An arginine, just past the end of a strand, is the most distinctive residue of this site on a DUF3237 domain-containing protein from Halobacillus. Its long side chain offers both a surface to lie against and a charged tip, and the loops around it mix other charged residues with valines, glycines and an isoleucine. Everything said here about binding, structures and outcomes alike, is computed rather than measured.

The target sequence is: MSRTISRGNNLIFHTDPGGQTIRAGKWVDVTKSYPDGINVSPFYTIRVFGGNRVVSEGPVTFKLIMKIDQVSFLMLDTITVSPGEQFTKTYDVPGTGLAIKAEADVGGGIDAVDVAVFGYKF

The starting design, a minibinder of 74 residues, is: PHFPSTPEGIAEARRELDETEAELNRVVHAWGPLKEKGEANMSPAERREFARLTARIRQLERKADAIDDFLEAQ

This is the structural model for those sequences.
């Protein structure tokens, strides 16, 4: 790669500015617009941001799933976040696609979450 | 919500679910600033609006859950 396309912008995925709403006891595939997951194969390292908005009525569990090939998947991480809290974590990329699912607690109310993914070729 | 167990009914249910979830998202966006402010800091008008939006959220949740139940049974 002789030149970087991402000059000062390594963002490869983000939820809409209003976030993703999740009903109690349900899950959403935050990355559902990418049937094979976000294409992360070009990157050595990714950074994932996940936030549970302060207005959420309960905790949200983020599941980060790496697609290795057509049938092989690796659970990279499972992170539970209370309303108003967030995580940012960095992962070495062992595969080609990243899927992110967010699950709302059964006993909670409505939740709203934000997700962003950054890719680095270093 | 009532949908026939046909390809057309399933497609209608999916579209209705999408519309319901889009409306739910809009209502949550209006509700959020009031929730963040907190009831103790709301004017009487704001408390009425908060109650209305909360009731609307619960209505939309029930509708979306019912459509999900129909779709999962297919």
């Amino acid at each position: 790669m002789s030149r970087t396309i991402s000059r000062g912008n390594n963002l490869i995925f983000h939820t809409d500015p209003g976030g993703q709403t999740i009903r109690a006891g349900k899950w959403v595939d935050v990355t559902k617009s990418y049937p094979d997951g976000i294409n992360v194969s070009p990157f050595y390292t990714i950074r994932v941001f996940g936030g549970n908005r302060v207005v959420s009525e309960g905790p949200v569990t983020f599941k980060l799933i790496m697609k290795i090939d057509q049938v092989s998947f690796l659970m990279l991480d499972t992170i539970t976040v209370s309303p108003g809290e967030q995580f940012t974590k960095t992962y070495d990329v062992p595969g080609t696609g990243l899927a992110i699912k967010a699950e709302a607690d059964v006993g909670g109310g409505i939740d709203a979450v934000d997700v962003a993914v950054f890719g680095y070729k270093f | 919500p009532h949908f026939p167990s046909t390809p057309e009914g399933i497609a209608e249910a999916r579209r209705e679910l999408d519309e319901t979830e889009a409306e739910l998202n809009r209502v949550v966006h209006a509700w959020g600033p009031l929730k963040e402010k907190g009831e103790a800091n709301m004017s009487p008008a704001e408390r009425r609006e908060f109650a209305r939006l909360t009731a609307r959220i619960r209505q939309l949740e029930r509708k979306a859950d019912a459509i999900d139940d129909f779709l999962e049974a297919q």

The binder meets the target with two helices. Its Glu21, Asp65 and Asp68 form salt bridges with the central arginine, target Arg23, and Asp68 also pairs with target Lys26. Binder Trp31 lies against target Val55, Glu57 and Ile110, while binder Asn25 hydrogen-bonds to target Thr21. Each mutant carries one swap in the binder and is compared with the baseline, the best design so far, which at first is the starting design.

Tyrosine in place of Asp68 is predicted to destabilize the complex severely. The aspartate, on the second helix, pairs with target Arg23 and Lys26, whereas the mutant cannot be placed on the target with confidence. Losing a negative charge beside these basic residues is a likely cause, though the bulk of the ring may also matter.

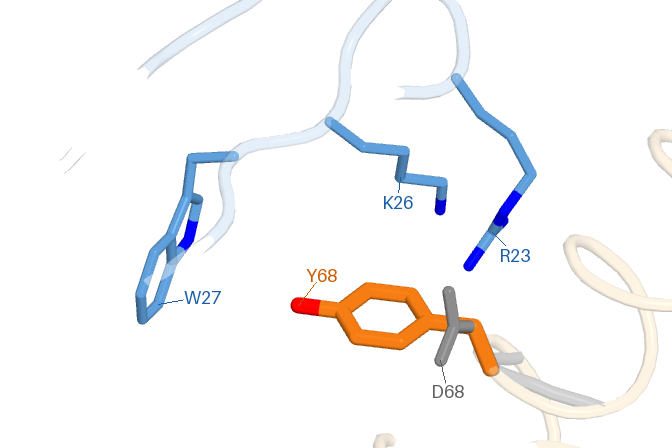
Tyrosine (orange) in place of binder Asp68 (gray), overlaid on the baseline pose, with target Arg23, Lys26 and Trp27 in blue. Throughout, dashed lines are the polar contacts of just the one model drawn; some don't hold up in repeat predictions, and the text doesn't count them.

With asparagine in place of Gly32, predicted affinity falls. This glycine of the first helix only grazes target Val55, and asparagine rests against it more fully. However, binder Trp31 loses touch with target Ile110, and binder Lys35 with target Glu57. The added side chain seems to gain its contact at its neighbours' expense.

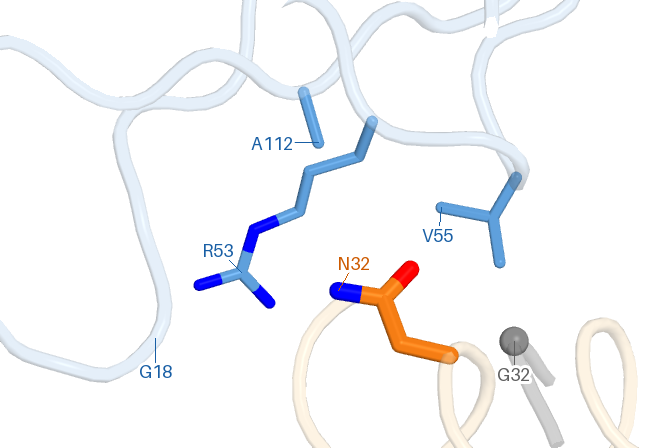
Asparagine in place of binder Gly32, with target Gly18, Arg53, Val55 and Ala112.

Leucine in place of Arg58 is predicted to be damaging. From the second helix, the arginine forms a salt bridge with target Glu57, while leucine finds no lasting partner. A shorter, uncharged hydrocarbon presumably has little to offer this acidic part of the loop.

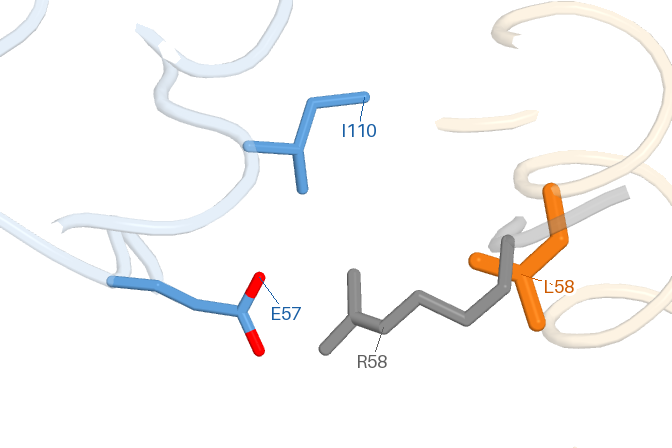
Leucine in place of binder Arg58, with target Glu57 and Ile110.

Valine in place of Gly32 decreases predicted affinity. The new side chain sits against target Val55, and binder Glu36 shifts from target Val54 to Val55. As with asparagine, binder Trp31 parts from target Ile110 and binder Lys35 from target Glu57. When a polar and a nonpolar side chain cause the same losses, the probable trouble is size: glycine may let the helix approach the loop more closely.

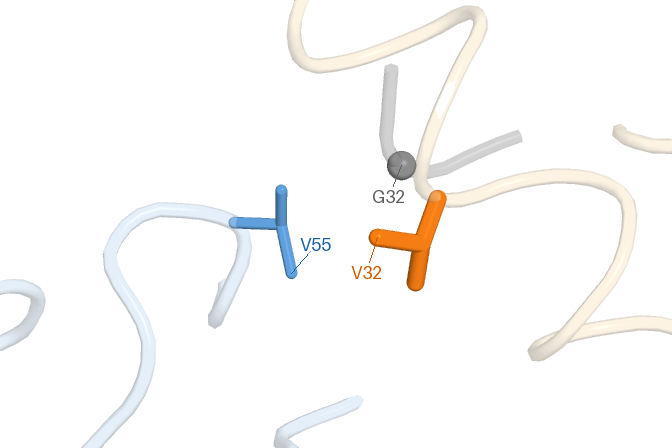
Valine in place of binder Gly32, beside target Val55.

Lysine in place of Arg58 is predicted to be tolerated, with no clear gain, so the baseline keeps its arginine. The salt bridge to target Glu57 disappears and lysine makes no persistent contact, although binder His29 gains a hydrogen bond to the backbone of target Gly19. The contrast with leucine suggests that a positive charge near Glu57 is useful even without a fixed pairing. The new hydrogen bond may also compensate.

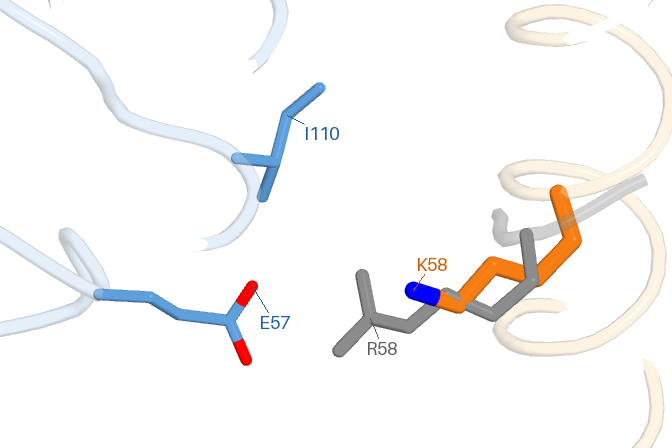
Lysine in place of binder Arg58, with target Glu57 and Ile110.

For asparagine in place of Arg58, predicted affinity is lower. Like leucine and lysine, it gives up the bridge to target Glu57 and holds on to nothing in return. Of these replacements only the positively charged one keeps level with the baseline, so polarity alone appears to be insufficient.

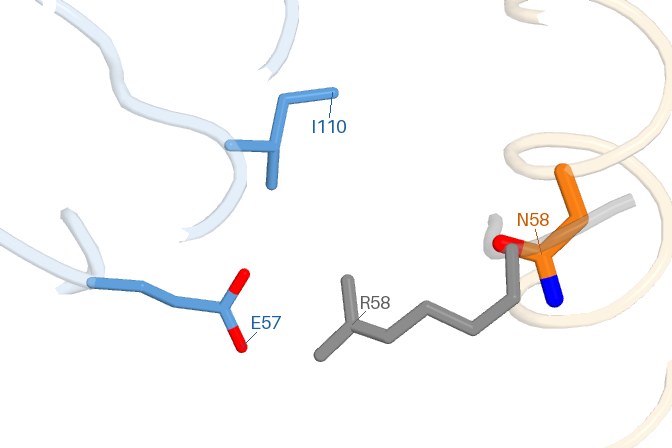
Asparagine in place of binder Arg58, with target Glu57 and Ile110.

Phenylalanine in place of Lys35 makes predicted affinity fall steeply. The lysine, on the first helix, lies along target Val55 and Glu57, and no reliable arrangement of the complex emerges for the mutant. Lysine can lay its flexible carbon chain on a valine while holding a positive charge near a glutamate, a combination that a rigid, neutral ring probably cannot replace.

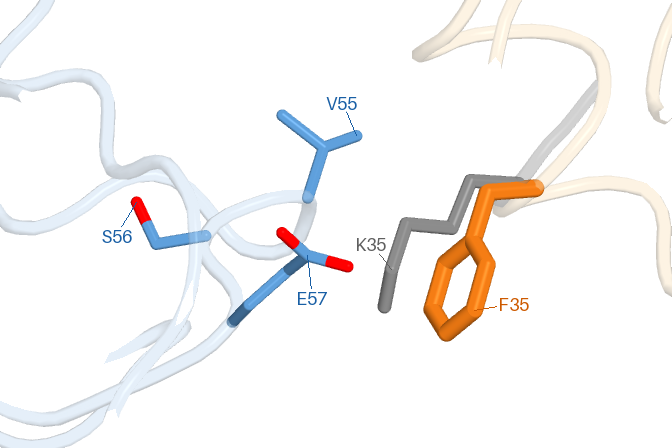
Phenylalanine in place of binder Lys35, overlaid on the baseline pose, with target Val55, Ser56 and Glu57.

Tryptophan in place of Glu61 is predicted to destabilize the complex. The glutamate, on the second helix, rests against target Arg23 and Ile110. Tryptophan keeps those contacts and reaches target Ala24 and Gly109 as well, so the contacts alone do not explain the loss. Touching more of the target is evidently no guarantee of a better fit.

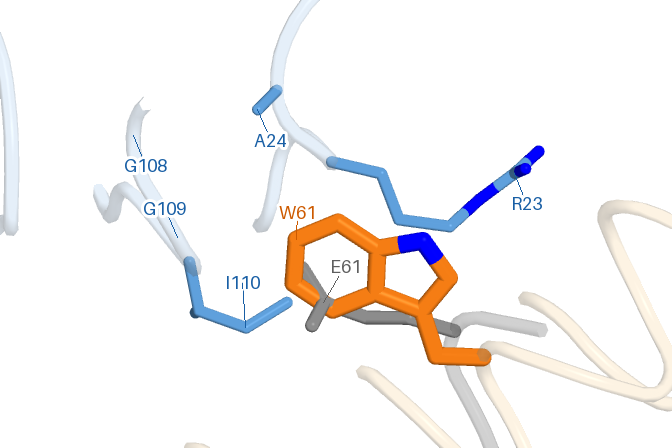
Tryptophan in place of binder Glu61, with target Arg23, Ala24, Gly108, Gly109 and Ile110.

Valine in place of Leu24 leaves predicted affinity about the same, and the swap is not kept. Leucine, on the first helix, nestles against target Thr21, Arg23 and Ile110, whereas the shorter valine merely brushes Thr21 and Ile110. Binder Lys35 also loses contact with target Glu57. The full reach of leucine therefore seems to contribute little on balance.

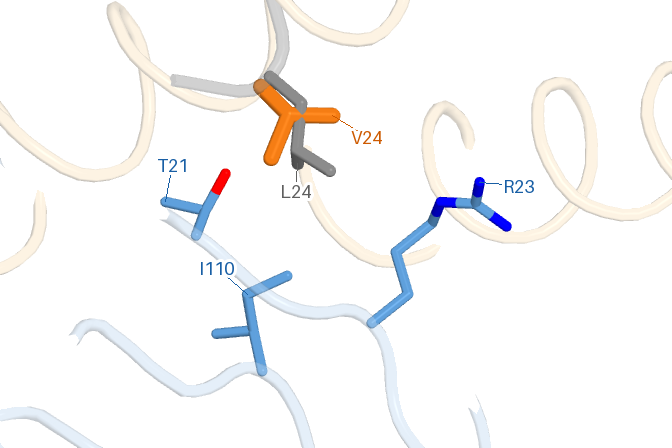
Valine in place of binder Leu24, with target Thr21, Arg23 and Ile110.

Tryptophan in place of Lys35 is predicted to be highly damaging. Where lysine lies against target Val55 and Glu57, this mutant, like the phenylalanine one, has no dependable placement. Aromatic rings appear to suit the position poorly, but these mutants cannot separate the cost of added bulk from that of lost charge.

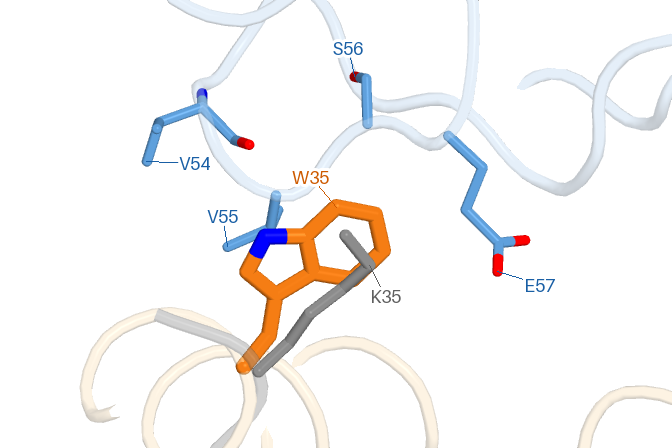
Tryptophan in place of binder Lys35, overlaid on the baseline pose, with target Val54, Val55, Ser56 and Glu57.

With glutamine in place of Glu61, predicted affinity rises, and the mutant becomes the baseline. Contact with target Arg23 and Ile110 gives way to a hydrogen bond with the backbone of target Gly109. Glutamine is about the size of glutamate, but its amide can donate a hydrogen bond to a backbone carbonyl, which may explain why it helps where tryptophan does not.

The rest of the interface adjusts too, and may share in the gain. Binder Asp18 and Glu21 form salt bridges with target Lys32, as does binder Lys35 with target Glu57. Meanwhile binder Leu24 draws away from target Arg23 and Ile110, and binder Glu36 from target Val54.

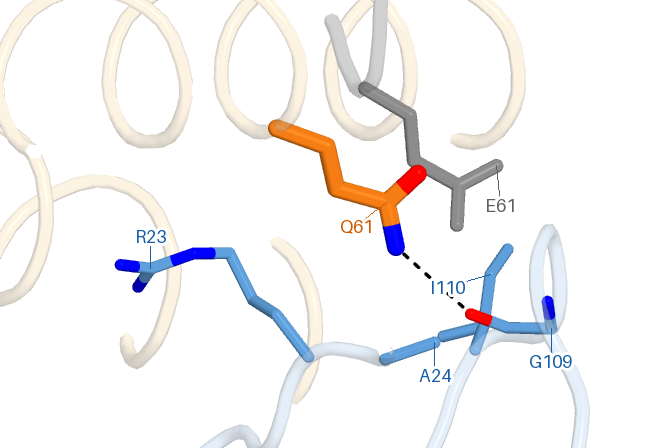
Glutamine in place of binder Glu61, with target Arg23, Ala24, Gly109 and Ile110.

Aspartate in place of Asn25 decreases predicted affinity sharply. The asparagine, on the first helix, touches target Gln20 and hydrogen-bonds to both the backbone and the side chain of target Thr21. Aspartate retains the hydrogen bonds, but the Gln20 contact is lost, along with the bridge from binder Asp18 to target Lys32. These changes look modest for so large an effect. One possible reason is that a carboxylate pays more than an amide for shedding water against an uncharged stretch of strand.

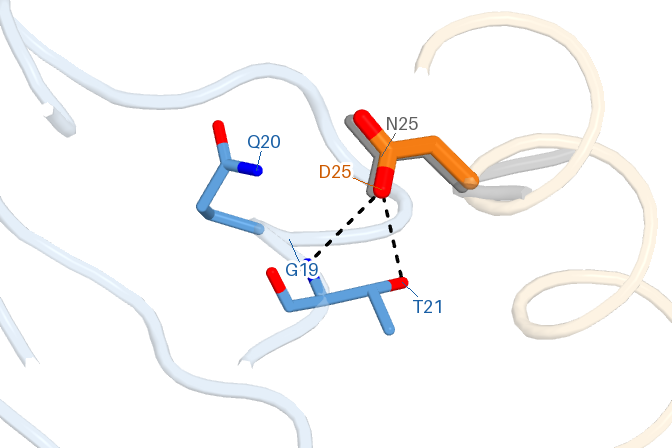
Aspartate in place of binder Asn25, with target Gly19, Gln20 and Thr21.

Asparagine in place of Asp65 is predicted to stabilize the complex, and it joins Gln61 in the baseline. At this position on the second helix, a salt bridge with target Arg23 becomes a hydrogen bond, and the amide also bonds to the backbone of target Ala24 and leans on target Lys26. Binder Leu24 and Gln61 come into contact with Arg23, while binder Lys35 loses its bridge to target Glu57. A group that both donates and accepts hydrogen bonds seems to match this loop better, perhaps because other binder acids already balance the arginine's charge.

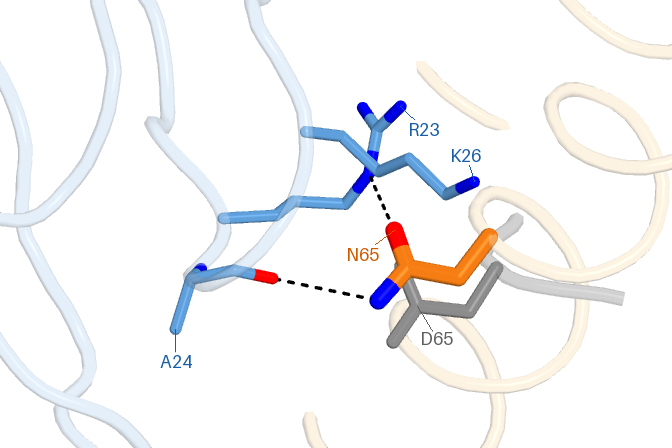
Asparagine in place of binder Asp65, with target Arg23, Ala24 and Lys26.

With isoleucine in place of Leu24, predicted affinity is higher, and this swap is carried forward as well. Leucine touches target Thr21 and Arg23, but isoleucine touches only Thr21. Binder Glu21 now lies against target Arg23, binder Asn25 settles onto target Thr21, and binder Lys35 hydrogen-bonds to the backbone of target Val55. In exchange, binder Asn25, Val28 and His29 leave target Gln20, Ile110 and Gly18, respectively. The benefit may come from a reseating of the first helix. Branching near the backbone is not clearly the cause, since valine shares that feature and makes no difference in the earlier baseline.

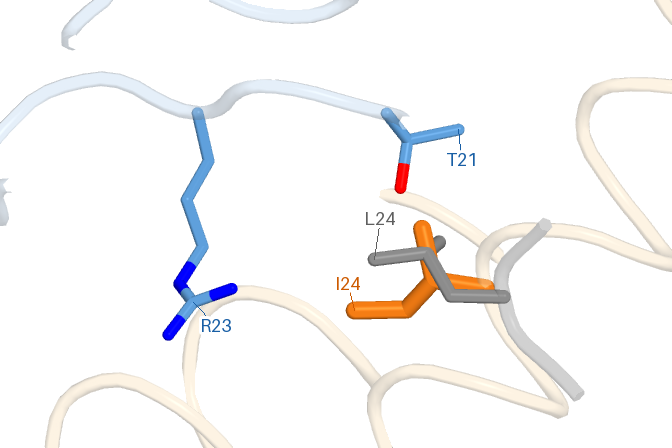
Isoleucine in place of binder Leu24, with target Thr21 and Arg23.

Threonine in place of Ser43 leaves predicted affinity essentially unchanged, and the baseline stands. The position lies in a binder loop, where neither side chain keeps any contact with the target, so an extra methyl group probably has nothing to act on.

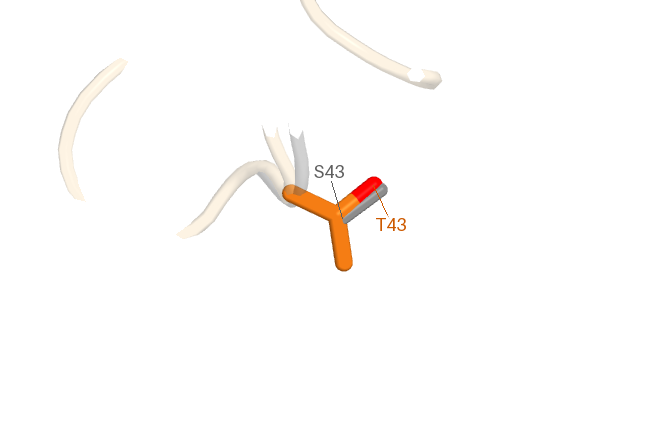
Threonine in place of binder Ser43, with no target residue near enough to be drawn.

Histidine in place of Asp68 is predicted to destabilize the complex greatly. In the baseline, the aspartate forms a salt bridge with target Arg23 and rests against target Lys26, while the mutant's position on the target is uncertain. Histidine is mostly uncharged at neutral pH and, like tyrosine, puts a ring where a small acid was. Together the two mutants suggest that this position needs negative charge, compactness or both.

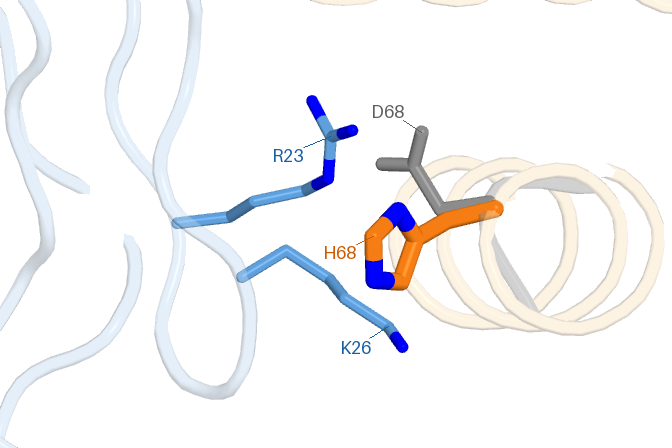
Histidine in place of binder Asp68, overlaid on the baseline pose, with target Arg23 and Lys26.

The best design overall has isoleucine in place of Leu24, glutamine in place of Glu61 and asparagine in place of Asp65. Its predicted affinity is far higher than that of the starting design, and its interface is modelled with confidence.

Its sequence is: PHFPSTPEGIAEARRELDETEAEINRVVHAWGPLKEKGEANMSPAERREFARLTARIRQLQRKANAIDDFLEAQ

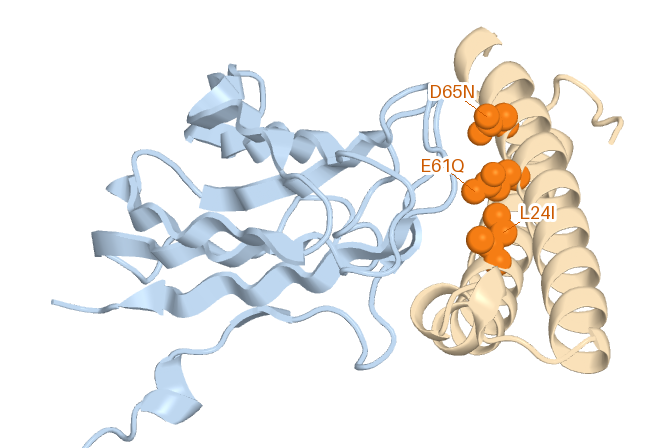
The whole final complex, with the target in pale blue, the binder in pale orange and the swapped side chains Ile24, Gln61 and Asn65 as orange spheres.

The predictions favor a binder that meets the basic side of this site with both acids and amides. Binder Glu21 and Asp68 pair with target Arg23, binder Asp18 and Glu21 with target Lys32, and binder Asp69 and Glu72 with target Lys26, although of these acids only Asp68 is tested by a swap. Where the target offers its backbone, at Thr21, Gly109 and Ala24, the neutral amides of binder Asn25, Gln61 and Asn65 are each favored over the corresponding acid.

Elsewhere the predictions favor isoleucine at binder position 24 against target Thr21, glycine at 32 and lysine at 35 beside target Val55, and a positive side chain at 58 near target Glu57. Binder Trp31 and Ile57 supply nonpolar cover for target Ile110 in the model, though neither is varied. The swaps to avoid, on the same predicted evidence, are rings at binder positions 35, 61 and 68, added bulk at 32, a neutral residue at 58 and a negative charge at 25.